# Minibinder variants against a Flavobacteriales Big-1 domain-containing protein

Target sequence: MKNFISLLFLIVFLSSCYKEKKTIVTVLVKDENGQSLQNAEVRLFAEPTSTSENNLINDYKNFSNAKGEVFFNLTNIYQPGQTGVGVLALEGKLNSLFGTNIVSIEQEKNNIVQLILY

Starting binder, 71 residues: GIKLELEYFFNFNGDKPLEVYKFEDENGYQASIYAKEDGSYKVYQSDQELSKKEIDEAFEKAKKAFEEYKQ

The site spans several target strands and their neighbouring loops. At one end, binder Phe9, Phe10 and Phe12 lie against a largely nonpolar patch around target Tyr78 and Val85 to Leu88. In the middle, the binder's third and fourth strands meet target Glu47 and Thr100 to Ile102. At the other end, a binder loop and helix reach target Ile116 and Tyr118.

All structures and binding effects here are inferred by computation, not observed. Each variant carries one or two swaps in the binder and is compared with the incumbent, the best design so far.

## The binder's sheet and the loop beyond it

Asp47Asn makes no appreciable predicted difference, and the starting design stays. In the loop after the fourth strand, Asp47 only grazes target Asn101, Val113, Gln114 and Ile116. The neutral amide rests on Asn101, while binder Gln45 loses a hydrogen bond to the backbone of target Ile116. The charge seems dispensable here.

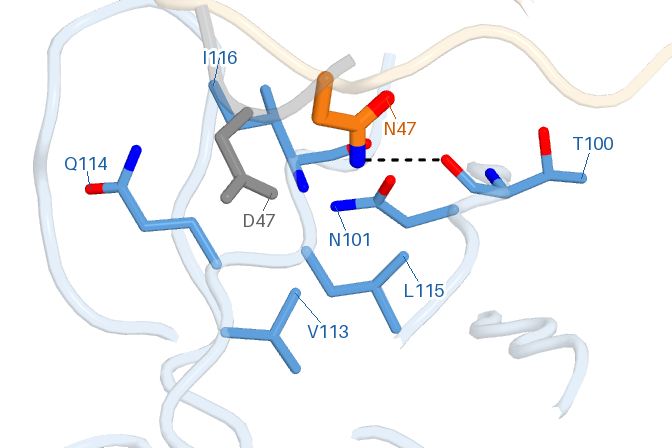
Asp47Asn near target Asn101, Gln114 and Ile116, with the old side chain gray, the new one orange and target residues blue. Dashes in these pictures mark polar contacts in a single prediction; the discussion ignores those that don't recur across predictions.

Phe9Leu is a predicted loss. From the first strand, Phe9 covers target Val85, Gly86 and Val87, and a flat ring plausibly suits a surface where glycine leaves the backbone exposed. The leucine variant cannot be placed reliably, so its contacts are unknown.

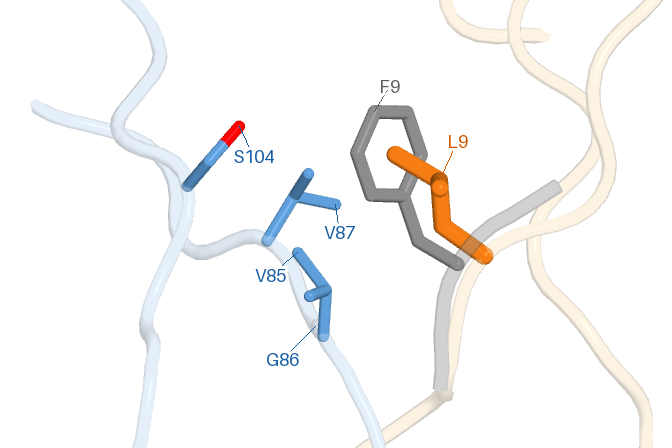
Phe9Leu beside target Val85, Gly86 and Val87.

Val20Pro is far inferior by the score. Val20, in the second strand, merely brushes target Val87 and Ile102, and the variant has no dependable model. Proline lacks a backbone NH and fits strands poorly, so the cost may lie in the binder's own sheet.

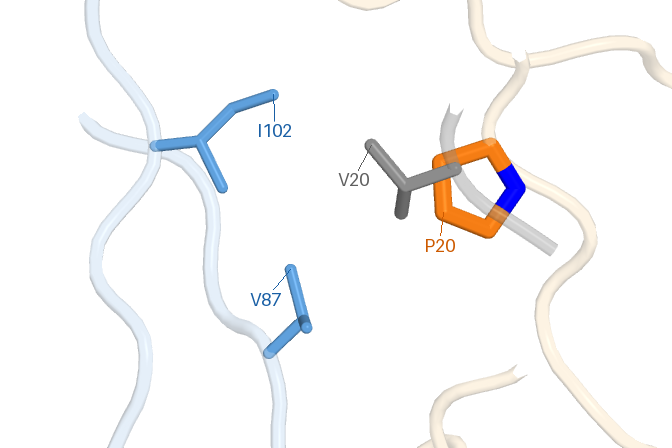
Val20Pro with target Val87 and Ile102.

Lys36Arg + Leu50Gln leaves the score about level and is not adopted. Third-strand Lys36 lies against target Glu47 and Thr49 and forms a salt bridge with Glu47. Arginine keeps the bridge and adds a hydrogen bond to the backbone of target Pro48. Binder loop position 50 bonds to target Tyr118 through its backbone, which glutamine does as well as leucine.

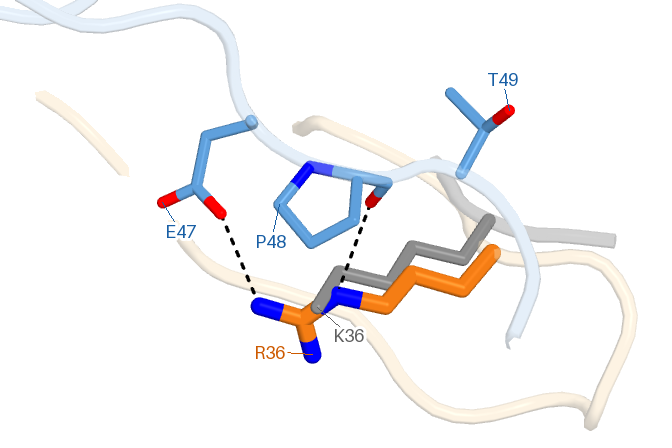
Lys36Arg with target Glu47, Pro48 and Thr49.

With Glu49Ser, the prediction is again essentially unchanged. Binder loop residue Glu49 forms a salt bridge with target Lys30 and leans on target Ile116, whereas the short serine holds no lasting contact. Either the bridge is worth little, as is common near solvent, or shifts elsewhere make up for it.

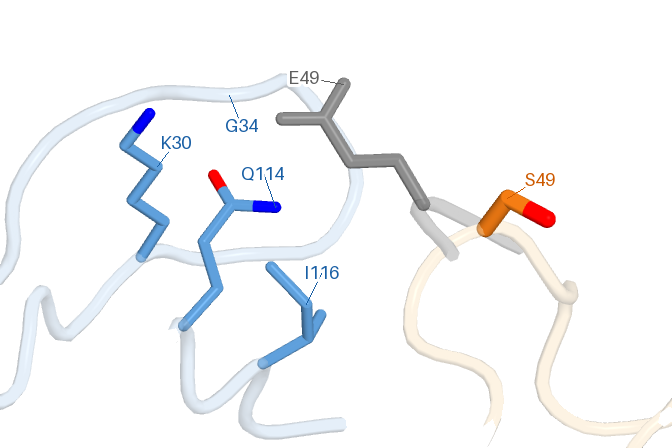
Glu49Ser near target Lys30 and Ile116.

## The first strand and its adjoining loop

Phe9Trp + Phe12Tyr brings a large predicted loss. Phe9 lies over target Val85 to Val87, and loop residue Phe12 nestles among target Ile77, Tyr78, Gly86, Leu88 and Ile105. The larger indole may not fit, or the added hydroxyl may be unwelcome among nonpolar groups. No trustworthy pose emerges, and the two effects cannot be separated.

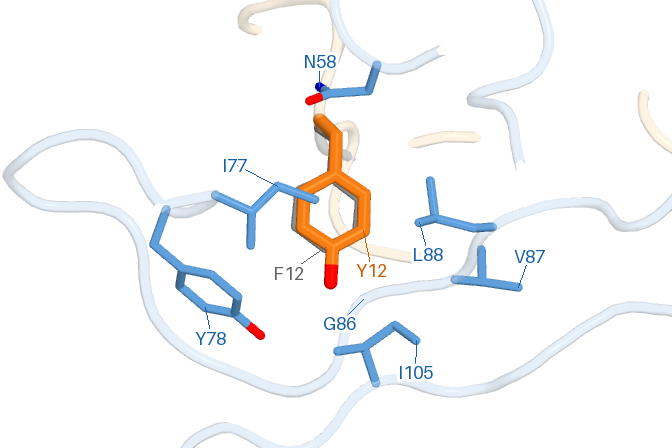
Phe12Tyr among target Ile77, Tyr78, Leu88 and Ile105.

Asn11Gln is inferior by the score. Asn11 makes only glancing contact with target Thr49, and the longer amide leaves the complex uncertain. The contacts do not explain this, though asparagine may help shape the loop between binder Phe10 and Phe12.

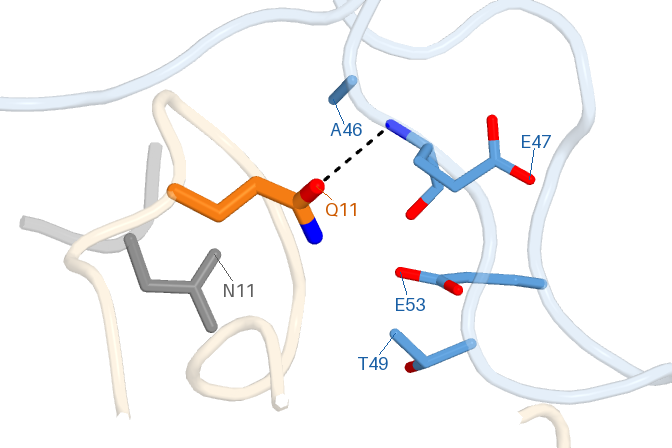
Asn11Gln near target Glu47, Thr49 and Glu53.

For Phe12Pro, the predicted loss is large. The swap removes the ring that spans the pocket from target Ile77 to Ile105, and the model no longer settles on an arrangement. Proline is probably too short to fill that space, and it also constrains the loop.

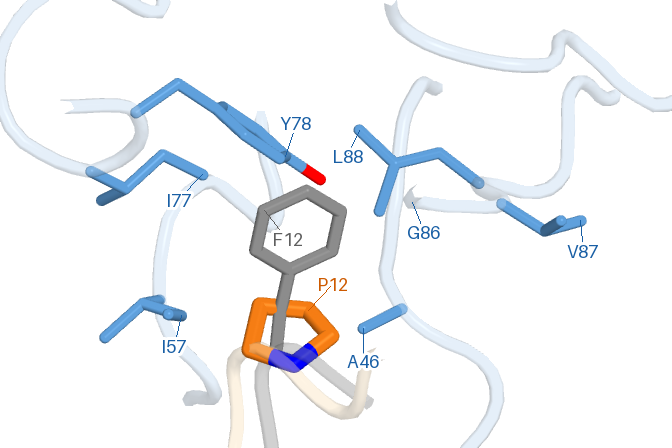
Phe12Pro with target Ile77, Tyr78, Gly86 and Leu88.

Phe12Pro + Lys36Tyr is also a predicted loss, though a less severe one. It gives up both the ring in the pocket and the lysine's positive charge beside target Glu47. With no reliable pose, the milder result is weak evidence that tyrosine helps.

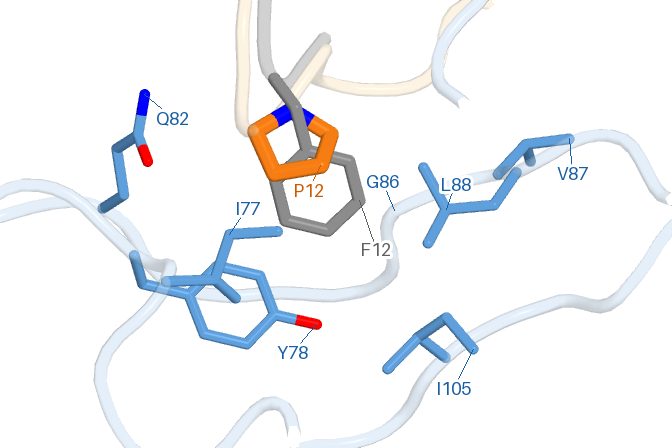
Phe12Pro near target Tyr78, Leu88 and Ile105.

Phe12Leu likewise scores below the incumbent, and its position on the target is unresolved. Leucine stays nonpolar but is smaller and not flat. The pocket between target Tyr78, Leu88 and Ile105 appears to call for the size and shape of a phenyl ring.

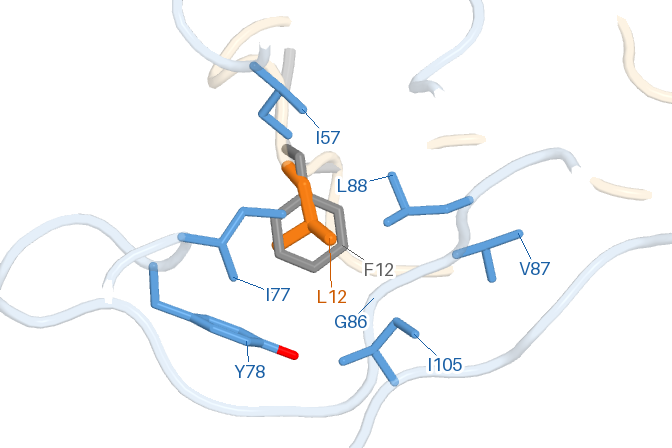
Phe12Leu among target Ile77, Tyr78, Leu88 and Ile105.

## The helix and the loop leading into it

Asp47Val yields neither a predicted gain nor a loss. In place of the aspartate's faint contacts around target Asn101 and Gln114, valine makes a backbone hydrogen bond to target Tyr118. Binder Gln45 meanwhile loses a bond to the backbone of target Thr100, suggesting that the loop rearranges without net benefit.

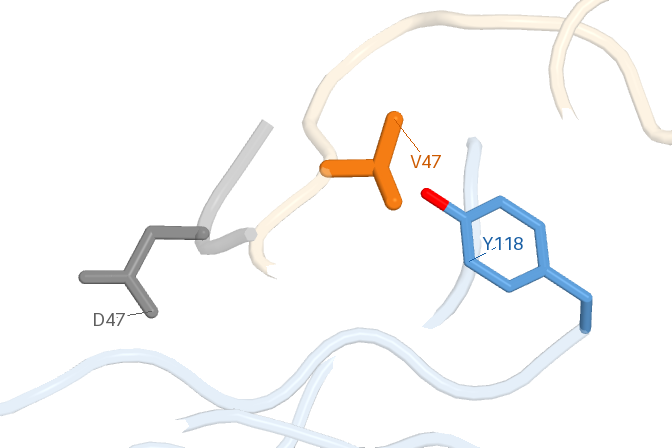
Asp47Val near target Tyr118, with the old binder laid onto the new pose.

Asp47Thr roughly ties with the incumbent too. Threonine leaves the aspartate's neighbours and just skims target Tyr118. Binder Gln48 gains packing on target Ile116, while binder Lys42 loses its salt bridge to target Glu47. On the starting design, position 47 accepts charged, polar and nonpolar side chains alike.

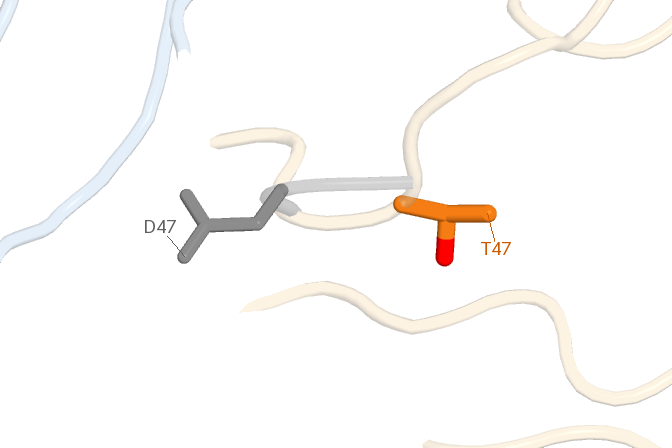
Asp47Thr, with the old binder laid onto the new pose and no target residue close enough to draw.

Asp15Asn + Ile55Leu is a large predicted gain and becomes the incumbent. Binder loop position 15 has no sustained target contact before or after, and helix position 55 packs against target Tyr118 in both forms. The new contacts arise elsewhere: binder Gln45 pairs backbone to backbone with target Thr100 and packs on Ile116, and the backbone of binder Gln48 bonds to target Gln114. Leucine favors helices more than isoleucine and may seat this region better, but neither swap is tested alone.

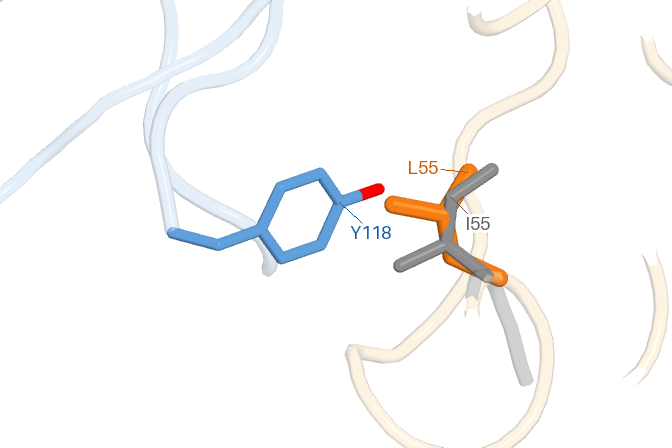
Ile55Leu beside target Tyr118.

## The nonpolar patch and the target's outer strands

Phe9Met + Gln45Asp is far inferior to this new incumbent by the score. Of the three target residues under Phe9, methionine retains only Val87. Loop residue Gln45 packs on target Thr100, Asn101 and Ile116 and bonds to the backbones of Thr100 and Ile116, whereas aspartate keeps just a bond from its backbone to Thr100. Shorter and charged, it cannot donate hydrogen bonds as the amide does. Either swap could account for the drop.

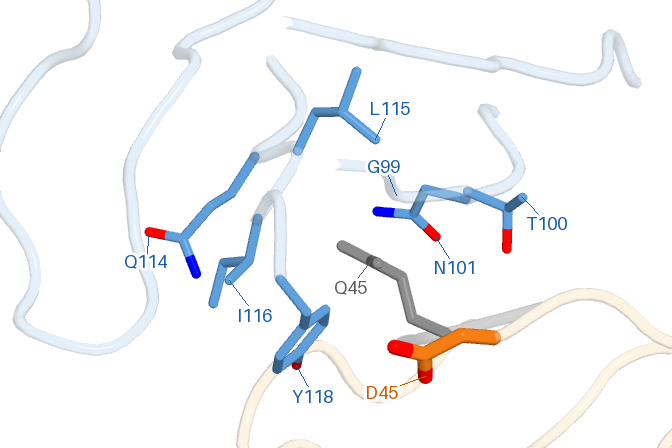
Gln45Asp with target Thr100, Asn101 and Ile116.

A large predicted loss also follows Phe12Ser + Gln45Tyr. Serine is small and polar for the pocket by target Leu88 and Ile105, and tyrosine puts a bulky ring where the glutamine bridges target Thr100 and Ile116. The complex is too uncertain to show new contacts or to apportion the effect.

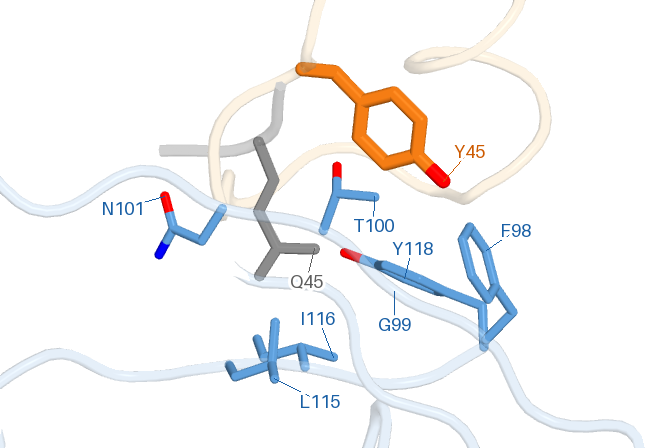
Gln45Tyr near target Thr100, Asn101 and Ile116.

Asn11Phe + Leu55Val falls far below the incumbent's score. In the incumbent, Asn11 hydrogen-bonds to target Glu53. Phenylalanine instead packs on target Glu47 and Val87, while binder Phe10 loses target Tyr78 and Gln82 and binder Phe9 loses target Gly86. The added ring may displace its neighbours. Valine still meets target Tyr118 but is less suited to a helix, so it may share the cost.

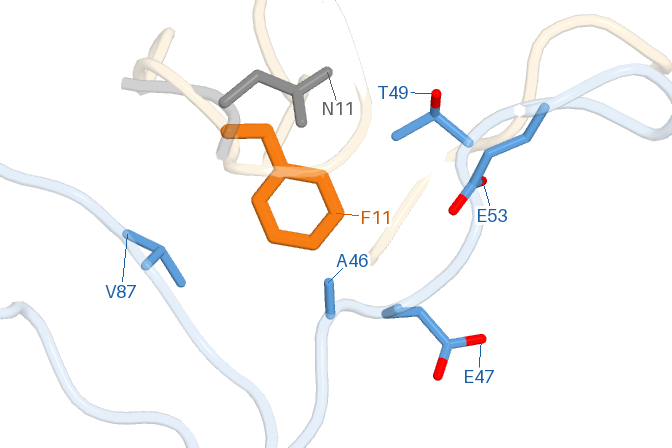
Asn11Phe with target Glu47, Glu53 and Val87.

Leu18Val is superior by the score and takes over as incumbent, retaining Asn15 and Leu55. Second-strand Leu18 touches target Thr49 and Val87, and valine touches only Val87. The contacts alone do not explain the gain, but valine's branched side chain favors strands and may steady the sheet.

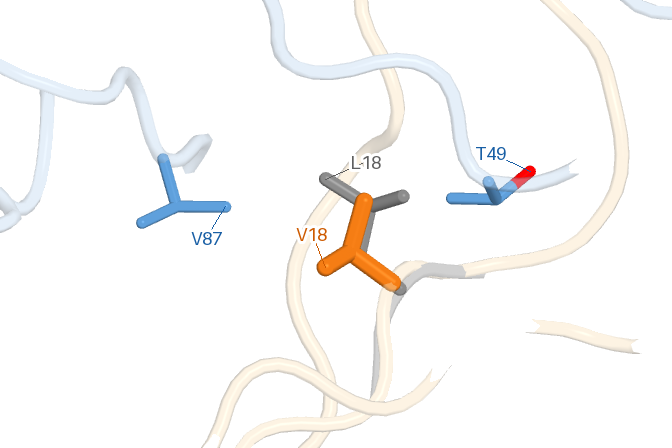
Leu18Val with target Thr49 and Val87.

Lys36Ile + Asp47Pro produces a large predicted loss. Isoleucine forfeits the salt bridge to target Glu47 and only grazes target Pro48, Thr49 and Ser50. In this incumbent, Asp47 hydrogen-bonds to target Asn101 and, through its backbone, to Gln114; proline simply rests against Gln114. Binder Gln45 also loses its backbone pairing with target Thr100. Both lost charge and a distorted loop are plausible causes.

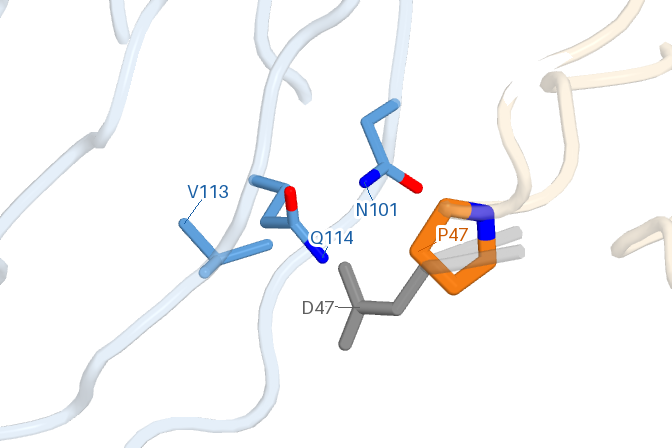
Asp47Pro with target Asn101, Val113 and Gln114.

Phe12Ser + Ser51Thr is far inferior by the score. Serine touches target Ile57 and hydrogen-bonds to Tyr78, but abandons the ring's packing in the pocket, and binder Phe10 loses target Tyr78. Binder position 51 has only marginal contact with target Glu32 and Tyr118 either way. The emptied pocket is the likelier cause, in line with the other swaps at position 12.

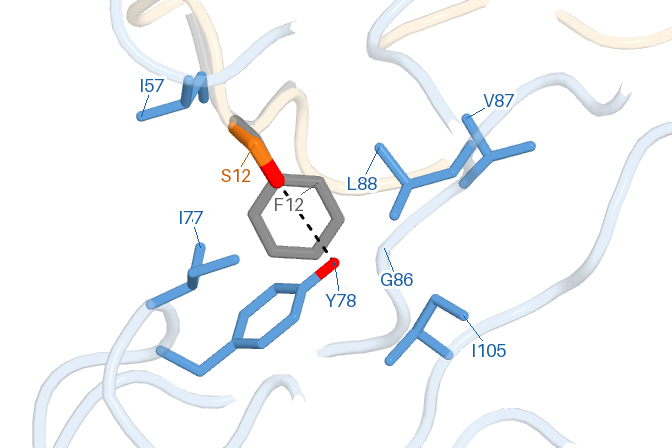
Phe12Ser among target Ile57, Tyr78, Leu88 and Ile105.

## The interface as a whole

The best design carries Asp15Asn + Leu18Val + Ile55Leu. It is far superior to the start by the score, and its interface is predicted with confidence.

Final binder: GIKLELEYFFNFNGNKPVEVYKFEDENGYQASIYAKEDGSYKVYQSDQELSKKELDEAFEKAKKAFEEYKQ

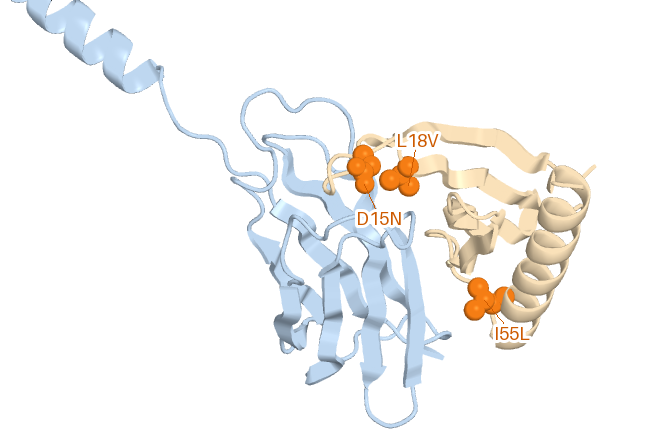
The final complex, with the target pale blue, the binder pale orange and side chains that differ from the start as orange spheres.

The predictions favor phenylalanine at binder position 12, in the pocket of target Ile77, Tyr78, Leu88 and Ile105, and at position 9, over target Val85 to Val87. Every variant replacing either one scores worse. Between them, binder Phe10 pairs with the backbone of target Val85, and the compact Asn11 bonds to target Glu53.

In the middle, the models favor a positive side chain at binder position 36 for target Glu47, which binder Tyr34, Lys42 and Tyr44 also engage, and valine at binder position 18 against target Val87. Further along, they favor binder Gln45 bridging target Thr100 and Ile116, and binder Leu55 on target Tyr118 together with Asn15. The evidence for positions 15, 36, 45 and 55 comes only from paired swaps.

Binder positions 47, 49 and 50 look tolerant on the starting design, though Asp47 makes hydrogen bonds in the final one. The predictions argue against proline at binder positions 12 and 20, smaller or more polar residues in the Phe12 pocket, and larger side chains at position 11.